# Side-chain edits to a minibinder against a C2H2-type domain-containing protein

This site on a C2H2-type domain-containing protein mixes aromatic and aliphatic side chains with charged ones, spread over helices and loops. A binder must cover the nonpolar surface without crowding it or burying an unpaired charge. The starting design, an 89-residue minibinder, approaches it mainly with helices 2 and 3 and the loop between them.

Target: MPEMSEWEKYKADPDGYSKSLADSRLGENNRPARPWDLINPHTEYVTKEEAAIRLDICKSCPELIQGLLQCKQCGCFMKAKTMIKHAECPLHKW

Starting binder: SAREFERLLRRLRRRASPKTRGAAERIADVFQGIYDGIANYDVSNRRKEMALAVLQEIVDALLVPGYHGLREAAAELLAMMRREFPPRQ

Folding the sequences together gives this model.
Amino acid sequence: MPEMSEWEKYKADPDGYSKSLADSRLGENNRPARPWDLINPHTEYVTKEEAAIRLDICKSCPELIQGLLQCKQCGCFMKAKTMIKHAECPLHKW
Amino acid sequence: SAREFERLLRRLRRRASPKTRGAAERIADVFQGIYDGIANYDVSNRRKEMALAVLQEIVDALLVPGYHGLREAAAELLAMMRREFPPRQ
């Protein structure tokens, strides 16, 4: 059964989609970080200091592709993912 | 250039309202990370295009009401990055 991608769902109703993600996050643990997470007013973010600590952990991990800071395990750009409170390292290093 | 990038990044931050300031700072940090990665490392055309595509998705995600000025500034910054980092021949 074909379904709209998450990006297509966001484009169709940005505010509604963002709110539905926030409403569901109490039971949601490990969804992949996406670009709209950076602007979702319903998403919780860590402090800049905490994000820097997470990123320093990633910078010591052999799974991190240097340069763009992309993790081989989840494929995320870790500069972005480390800011998101509900996000977790797939290797549980943070 | 790095000078032009920093000027446009500061302009992006100035486009934030009190409501959008957090988003503007998070977006600015991602732009900075990708800029530094492409500028300072030998990044393949494929990885460069993937990273610029993520920035394009961020720009497109700013369709939410109240983000128009921030979207315009982010789009301008992305356009500058595409000009500075064309695919290698």

All structures and changes in binding described here come from computation, not from experiment. Each candidate is compared with the parent, the best design so far, and edits always refer to the binder.

(1) E25→M/D29→N/I38→K/L62→V is predicted to be severely damaging. In the parent, helix 2 lays D29 against target M83 and brings E25 and I38 to the edge of the interface, while L62 on helix 3 rests on target I39. The candidate has no reliable pose, and the loss cannot be assigned to one edit.

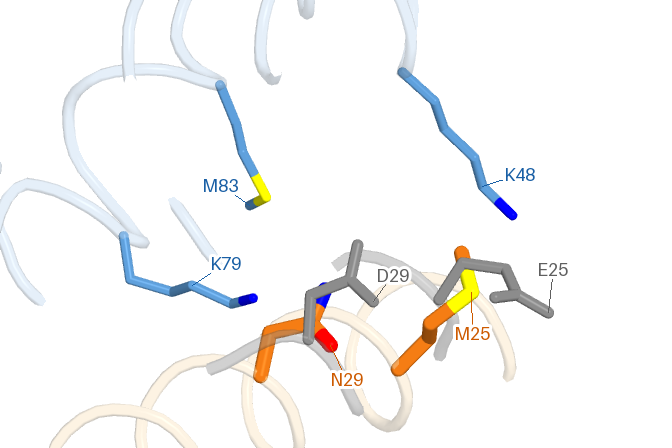
D29→N and E25→M near target K48, K79 and M83, with old side chains gray, new ones orange and target residues blue. In every panel, a dashed line is a polar contact in that particular model; some don't hold up in repeat predictions, and the text doesn't count them.

(2) E57→D, on helix 3, is predicted to be damaging. The aspartate keeps the contact with target P35 and adds one with target W7, so lost packing is not the explanation. The shorter side chain may place its charge less well relative to nearby target R34.

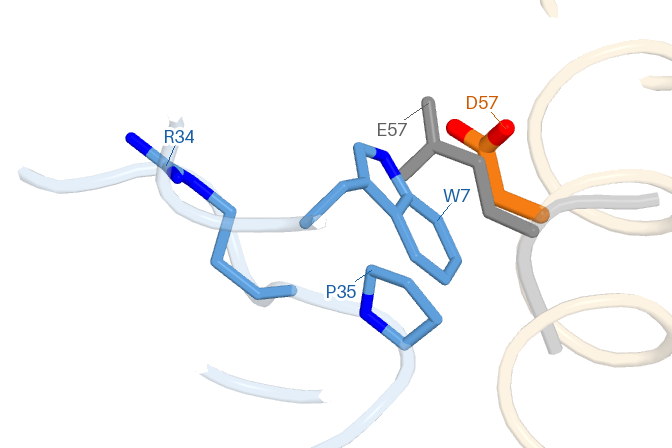
E57→D beside target W7, R34 and P35.

(3) For Y41→R, the prediction is severe damage. The parent's tyrosine, in the loop between helices 2 and 3, lies against target G67, and with arginine no dependable pose emerges. Glycine leaves the backbone exposed, which plausibly suits a flat ring better than a flexible, charged chain.

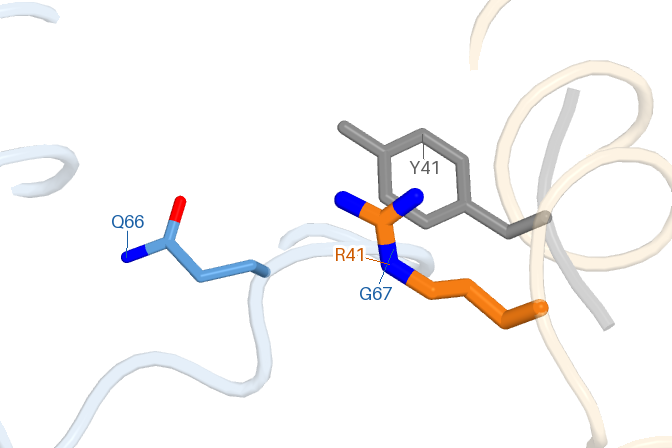
Y41→R beside target Q66 and G67.

(4) A23→I/Y41→P/A61→T/H68→D is also predicted to be highly damaging. Three edits alter contacts: A23 with target I39, Y41 with target G67, and A61 with target Y10 and W36. Binder H68 has no steady partner. The candidate cannot be placed with confidence, and the edits' effects are inseparable.

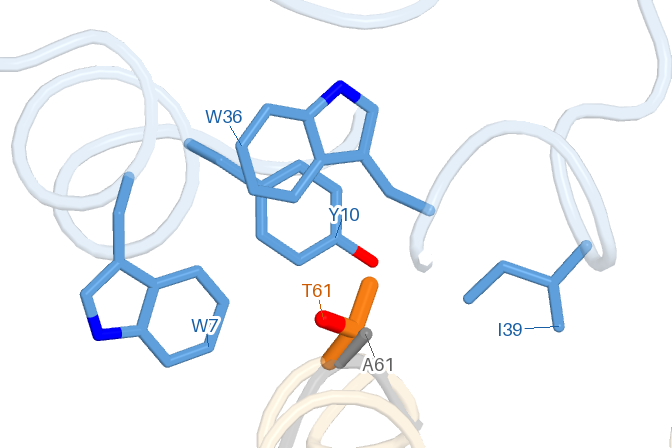
A61→T near target W7, Y10, W36 and I39, with the candidate laid onto the parent's pose.

(5) Heavy damage is predicted for E57→W. The glutamate that rests on target P35 gives way to a bulky, neutral indole, and the pose becomes uncertain. Rings often pack well on proline, but here the added bulk, the lost charge or both appear to outweigh that.

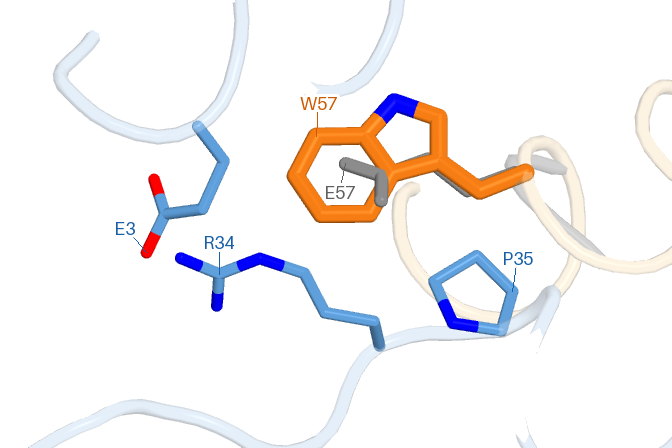
E57→W near target E3, R34 and P35.

(6) A61→L, on helix 3, is predicted to be damaging. Leucine still touches target Y10 and W36 and also reaches target P35, but the hydrogen bond from the binder's backbone to Y10 disappears. The larger side chain may hold the helix away from the aromatic rings.

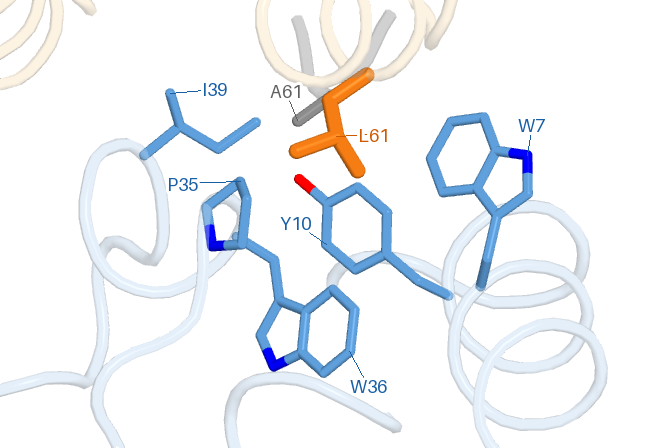
A61→L among target W7, Y10, P35, W36 and I39.

(7) D29→Q is expected to be very damaging. The parent's aspartate packs against target M83, with target K48 and K79 nearby, whereas the longer, neutral glutamine yields no credible pose. A negative charge may matter beside these lysines, a reading that also fits the asparagine in candidate 1.

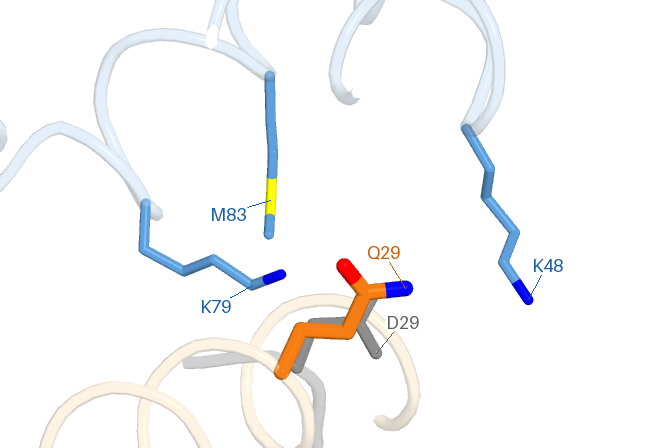
D29→Q near target K48, K79 and M83.

(8) E25→D/V30→L/I34→V/A61→G is predicted to be severely damaging. It enlarges V30, which sits on target A80, removes the methyl group that A61 presents to target Y10 and W36, and shortens two peripheral helix 2 residues. With no trustworthy pose, the cause remains open.

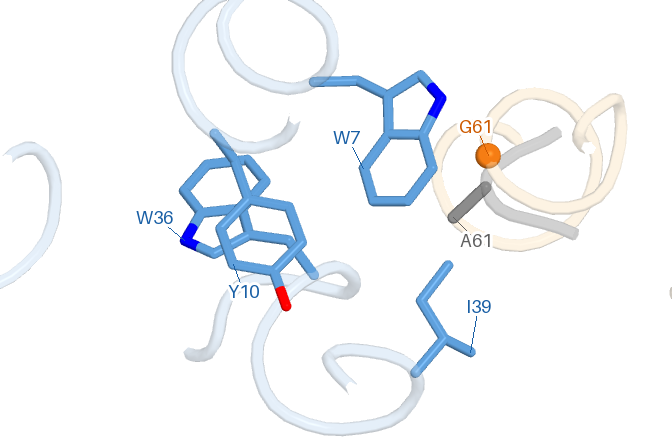
A61→G near target W7, Y10, W36 and I39.

(9) With Y41→N, the predicted effect is damaging. Asparagine only grazes target G67, and a new hydrogen bond between binder R26 and target Y45 does not compensate. Together with the arginine result, this suggests that the loop benefits from tyrosine's broad face.

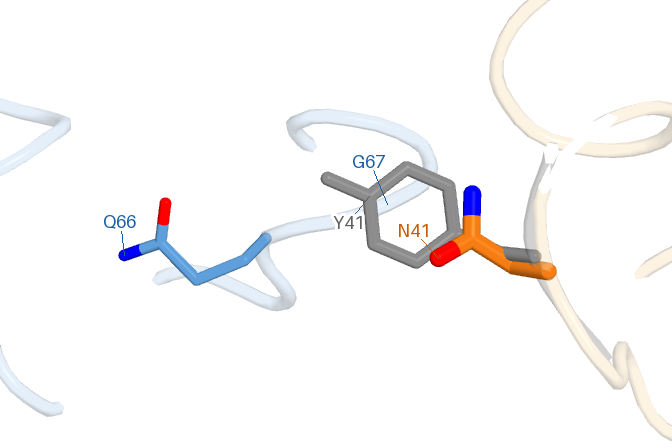
Y41→N beside target Q66 and G67.

(10) E57→F is predicted to be strongly damaging. Like tryptophan, phenylalanine replaces the glutamate on target P35 and leaves no well-defined pose. The two results argue against an uncharged aromatic at this position.

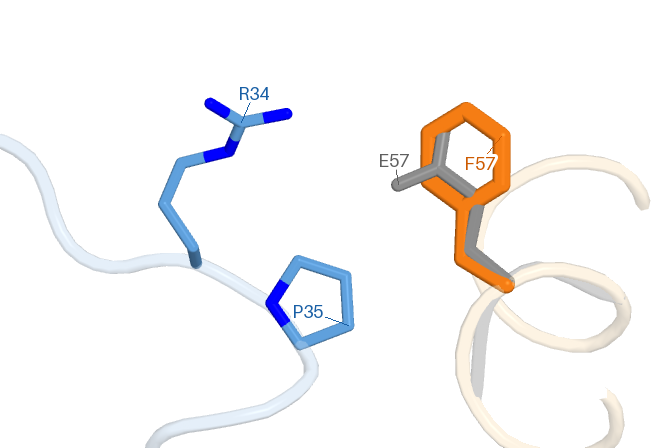
E57→F near target R34 and P35, with the candidate laid onto the parent's pose.

(11) Damage is predicted for A23→I/R47→E/E57→Q/A61→G. Binder I23 and Q57 keep their positions' contacts, but E47 lacks arginine's hydrogen bond to target Q70, and G61 loses target Y10. The pose shifts, gaining hydrogen bonds to target Y45 and, through the binder's backbone, Q70, while binder D29 leaves target M83 and V30 trades target A80 for F77. No single edit can be held responsible.

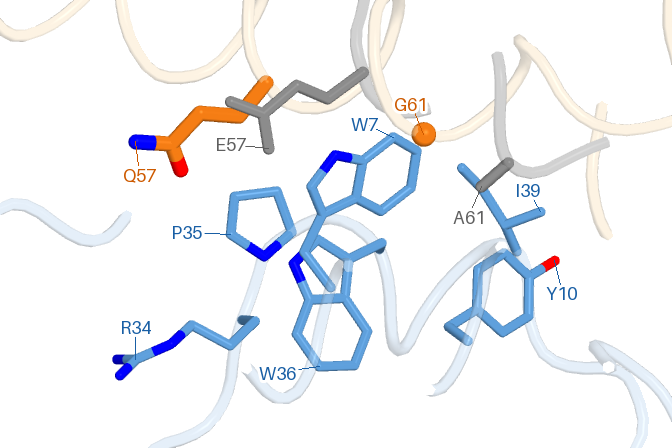
A61→G and E57→Q near target W7, Y10, R34, P35, W36 and I39.

(12) A61→T on its own is predicted to be damaging. Threonine touches target W7, W36 and I39 but loses both the packing and the backbone hydrogen bond with target Y10. As with leucine, the space seems ill suited to anything larger than alanine.

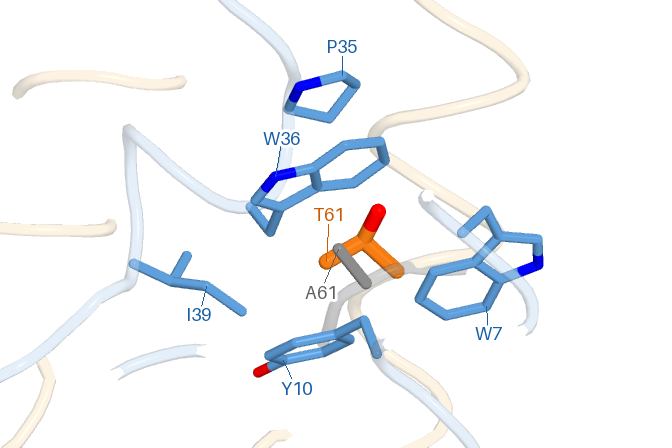
A61→T among target W7, Y10, P35, W36 and I39.

(13) A23→G/V54→D/E57→R/P65→A comes out as damaging in the prediction. Binder G23 no longer rests on target I39, R57 leaves target P35, and A65 makes only glancing contact. Binder D54 puts a charge against nonpolar target P35 and F77, while target L38 loses its hydrogen bond from binder R26 and its packing with I58. Any of these could contribute.

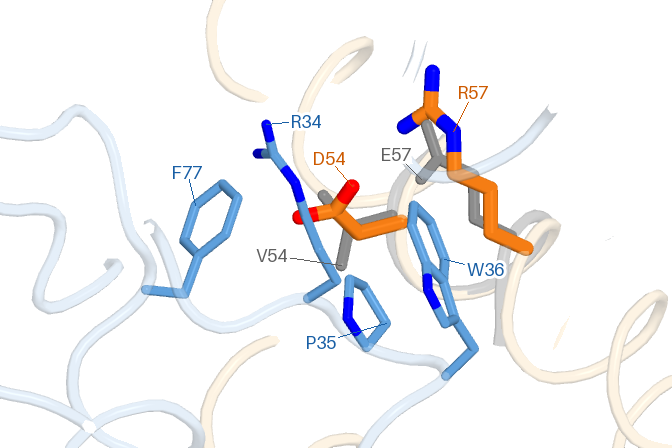
E57→R and V54→D near target R34, P35, W36 and F77.

(14) V54→F, on helix 3, is predicted to be advantageous. Valine packs only on target F77, whereas phenylalanine spans target R34, P35, F77 and A80. The ring appears to fill a largely nonpolar hollow, outweighing the loss of binder Y67's packing on target I39. This candidate becomes the parent.

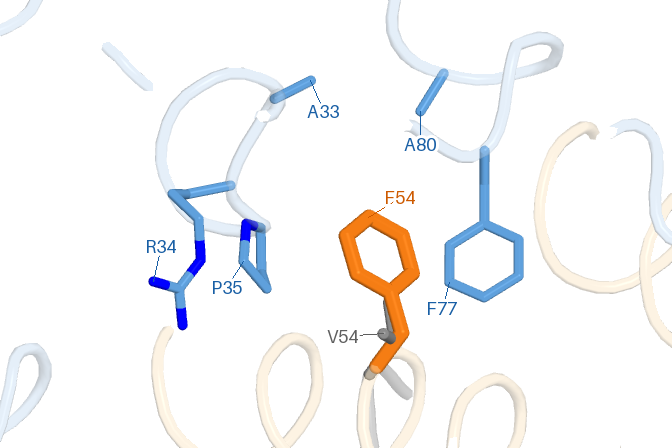
V54→F among target A33, R34, P35, F77 and A80.

(15) M50→Q is predicted to be tolerated, with essentially no change. Both side chains merely skim target Q70 and F77 from helix 3, so polarity probably matters little here. The edit is not carried forward.

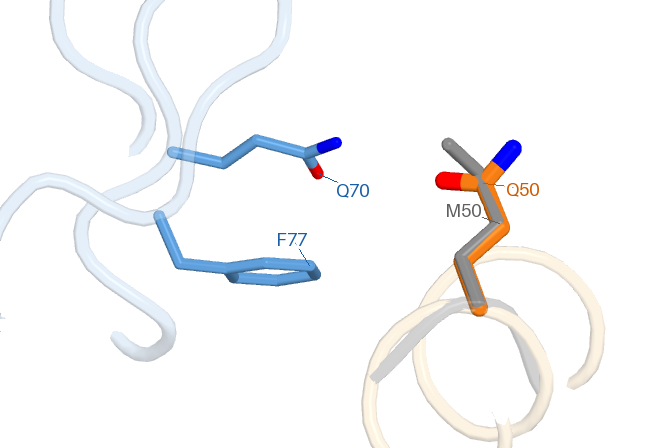
M50→Q near target Q70 and F77.

(16) The prediction for G33→S is advantageous. Glycine scarcely reaches target G67, while serine packs on target K79, although a salt bridge between binder E25 and target K48 is lost. The added contact may help, as may replacing a flexible glycine within helix 2. The edit joins F54 in the parent.

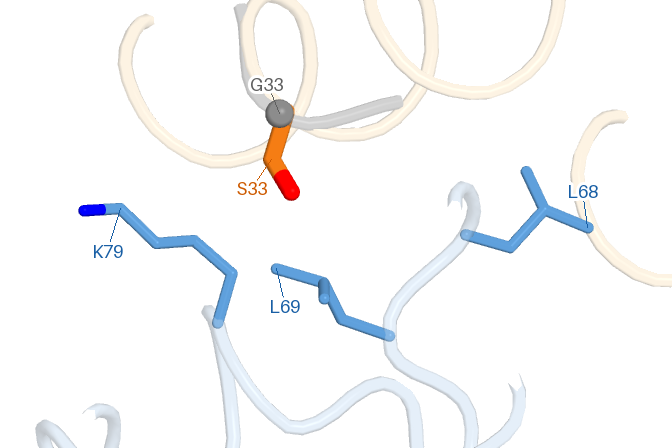
G33→S near target L68, L69 and K79.

(17) A2→R/K48→R/V64→F/P65→R is predicted to be advantageous. Binder R2 makes no steady contact, and R48, like the lysine before it, just brushes target L68. At the end of helix 3, F64 exchanges valine's contact with target P14 for packing on target W7, Y10 and K11. Where proline had no steady partner, R65 forms a salt bridge with target D15, hydrogen-bonds to the backbone of target P14 and lies against target I39 and P41. These two edits are the likeliest sources of the gain, though neither is tested alone. All four are kept.

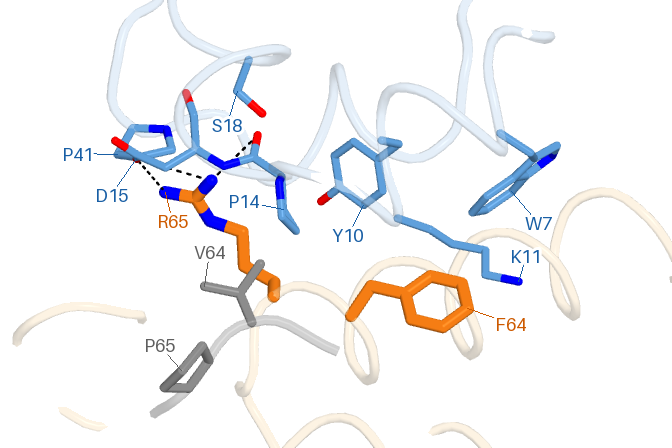
P65→R and V64→F near target W7, Y10, K11, P14, D15 and P41, with the old binder laid onto the new pose.

Candidate 17 is the best design overall, carrying A2→R/G33→S/K48→R/V54→F/V64→F/P65→R. Its interface is modelled with confidence, and its predicted binding is far better than that of the starting design.

Final binder: SRREFERLLRRLRRRASPKTRGAAERIADVFQSIYDGIANYDVSNRRREMALAFLQEIVDALLFRGYHGLREAAAELLAMMRREFPPRQ

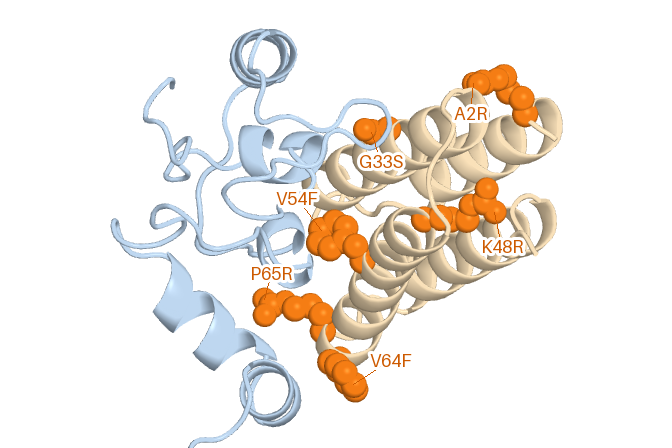
The final complex, with the target pale blue, the binder pale orange and side chains that differ from the start as orange spheres.

The predictions favor a helix 3 that matches side-chain size to the space available. Phenylalanine suits binder position 54, between target P35 and F77, and alanine suits position 61, against target Y10. Binder A51, I58 and L62 supply further nonpolar packing. An aromatic at 64 and an arginine at 65, facing target D15, are supported as part of a combined change.

On helix 2, the favored pattern is nonpolar A23, I27 and V30 against target L38, I39 and A80, with serine at 33 and R26 hydrogen-bonding to the backbone of target L38. Acids are preferred at binder positions 29 and 57, which in the final model form salt bridges with target K48 and R34, respectively. Binder E25 also pairs with target K48 there. Tyrosine is favored at loop position 41, over target G67, and binder R47 retains its hydrogen bond to target Q70.

The predictions argue against glutamine at binder position 29, arginine or asparagine at 41, aromatics or the shorter aspartate at 57, and leucine or threonine at 61. Added bulk appears useful only where the target has room for it and no well-placed charge is given up.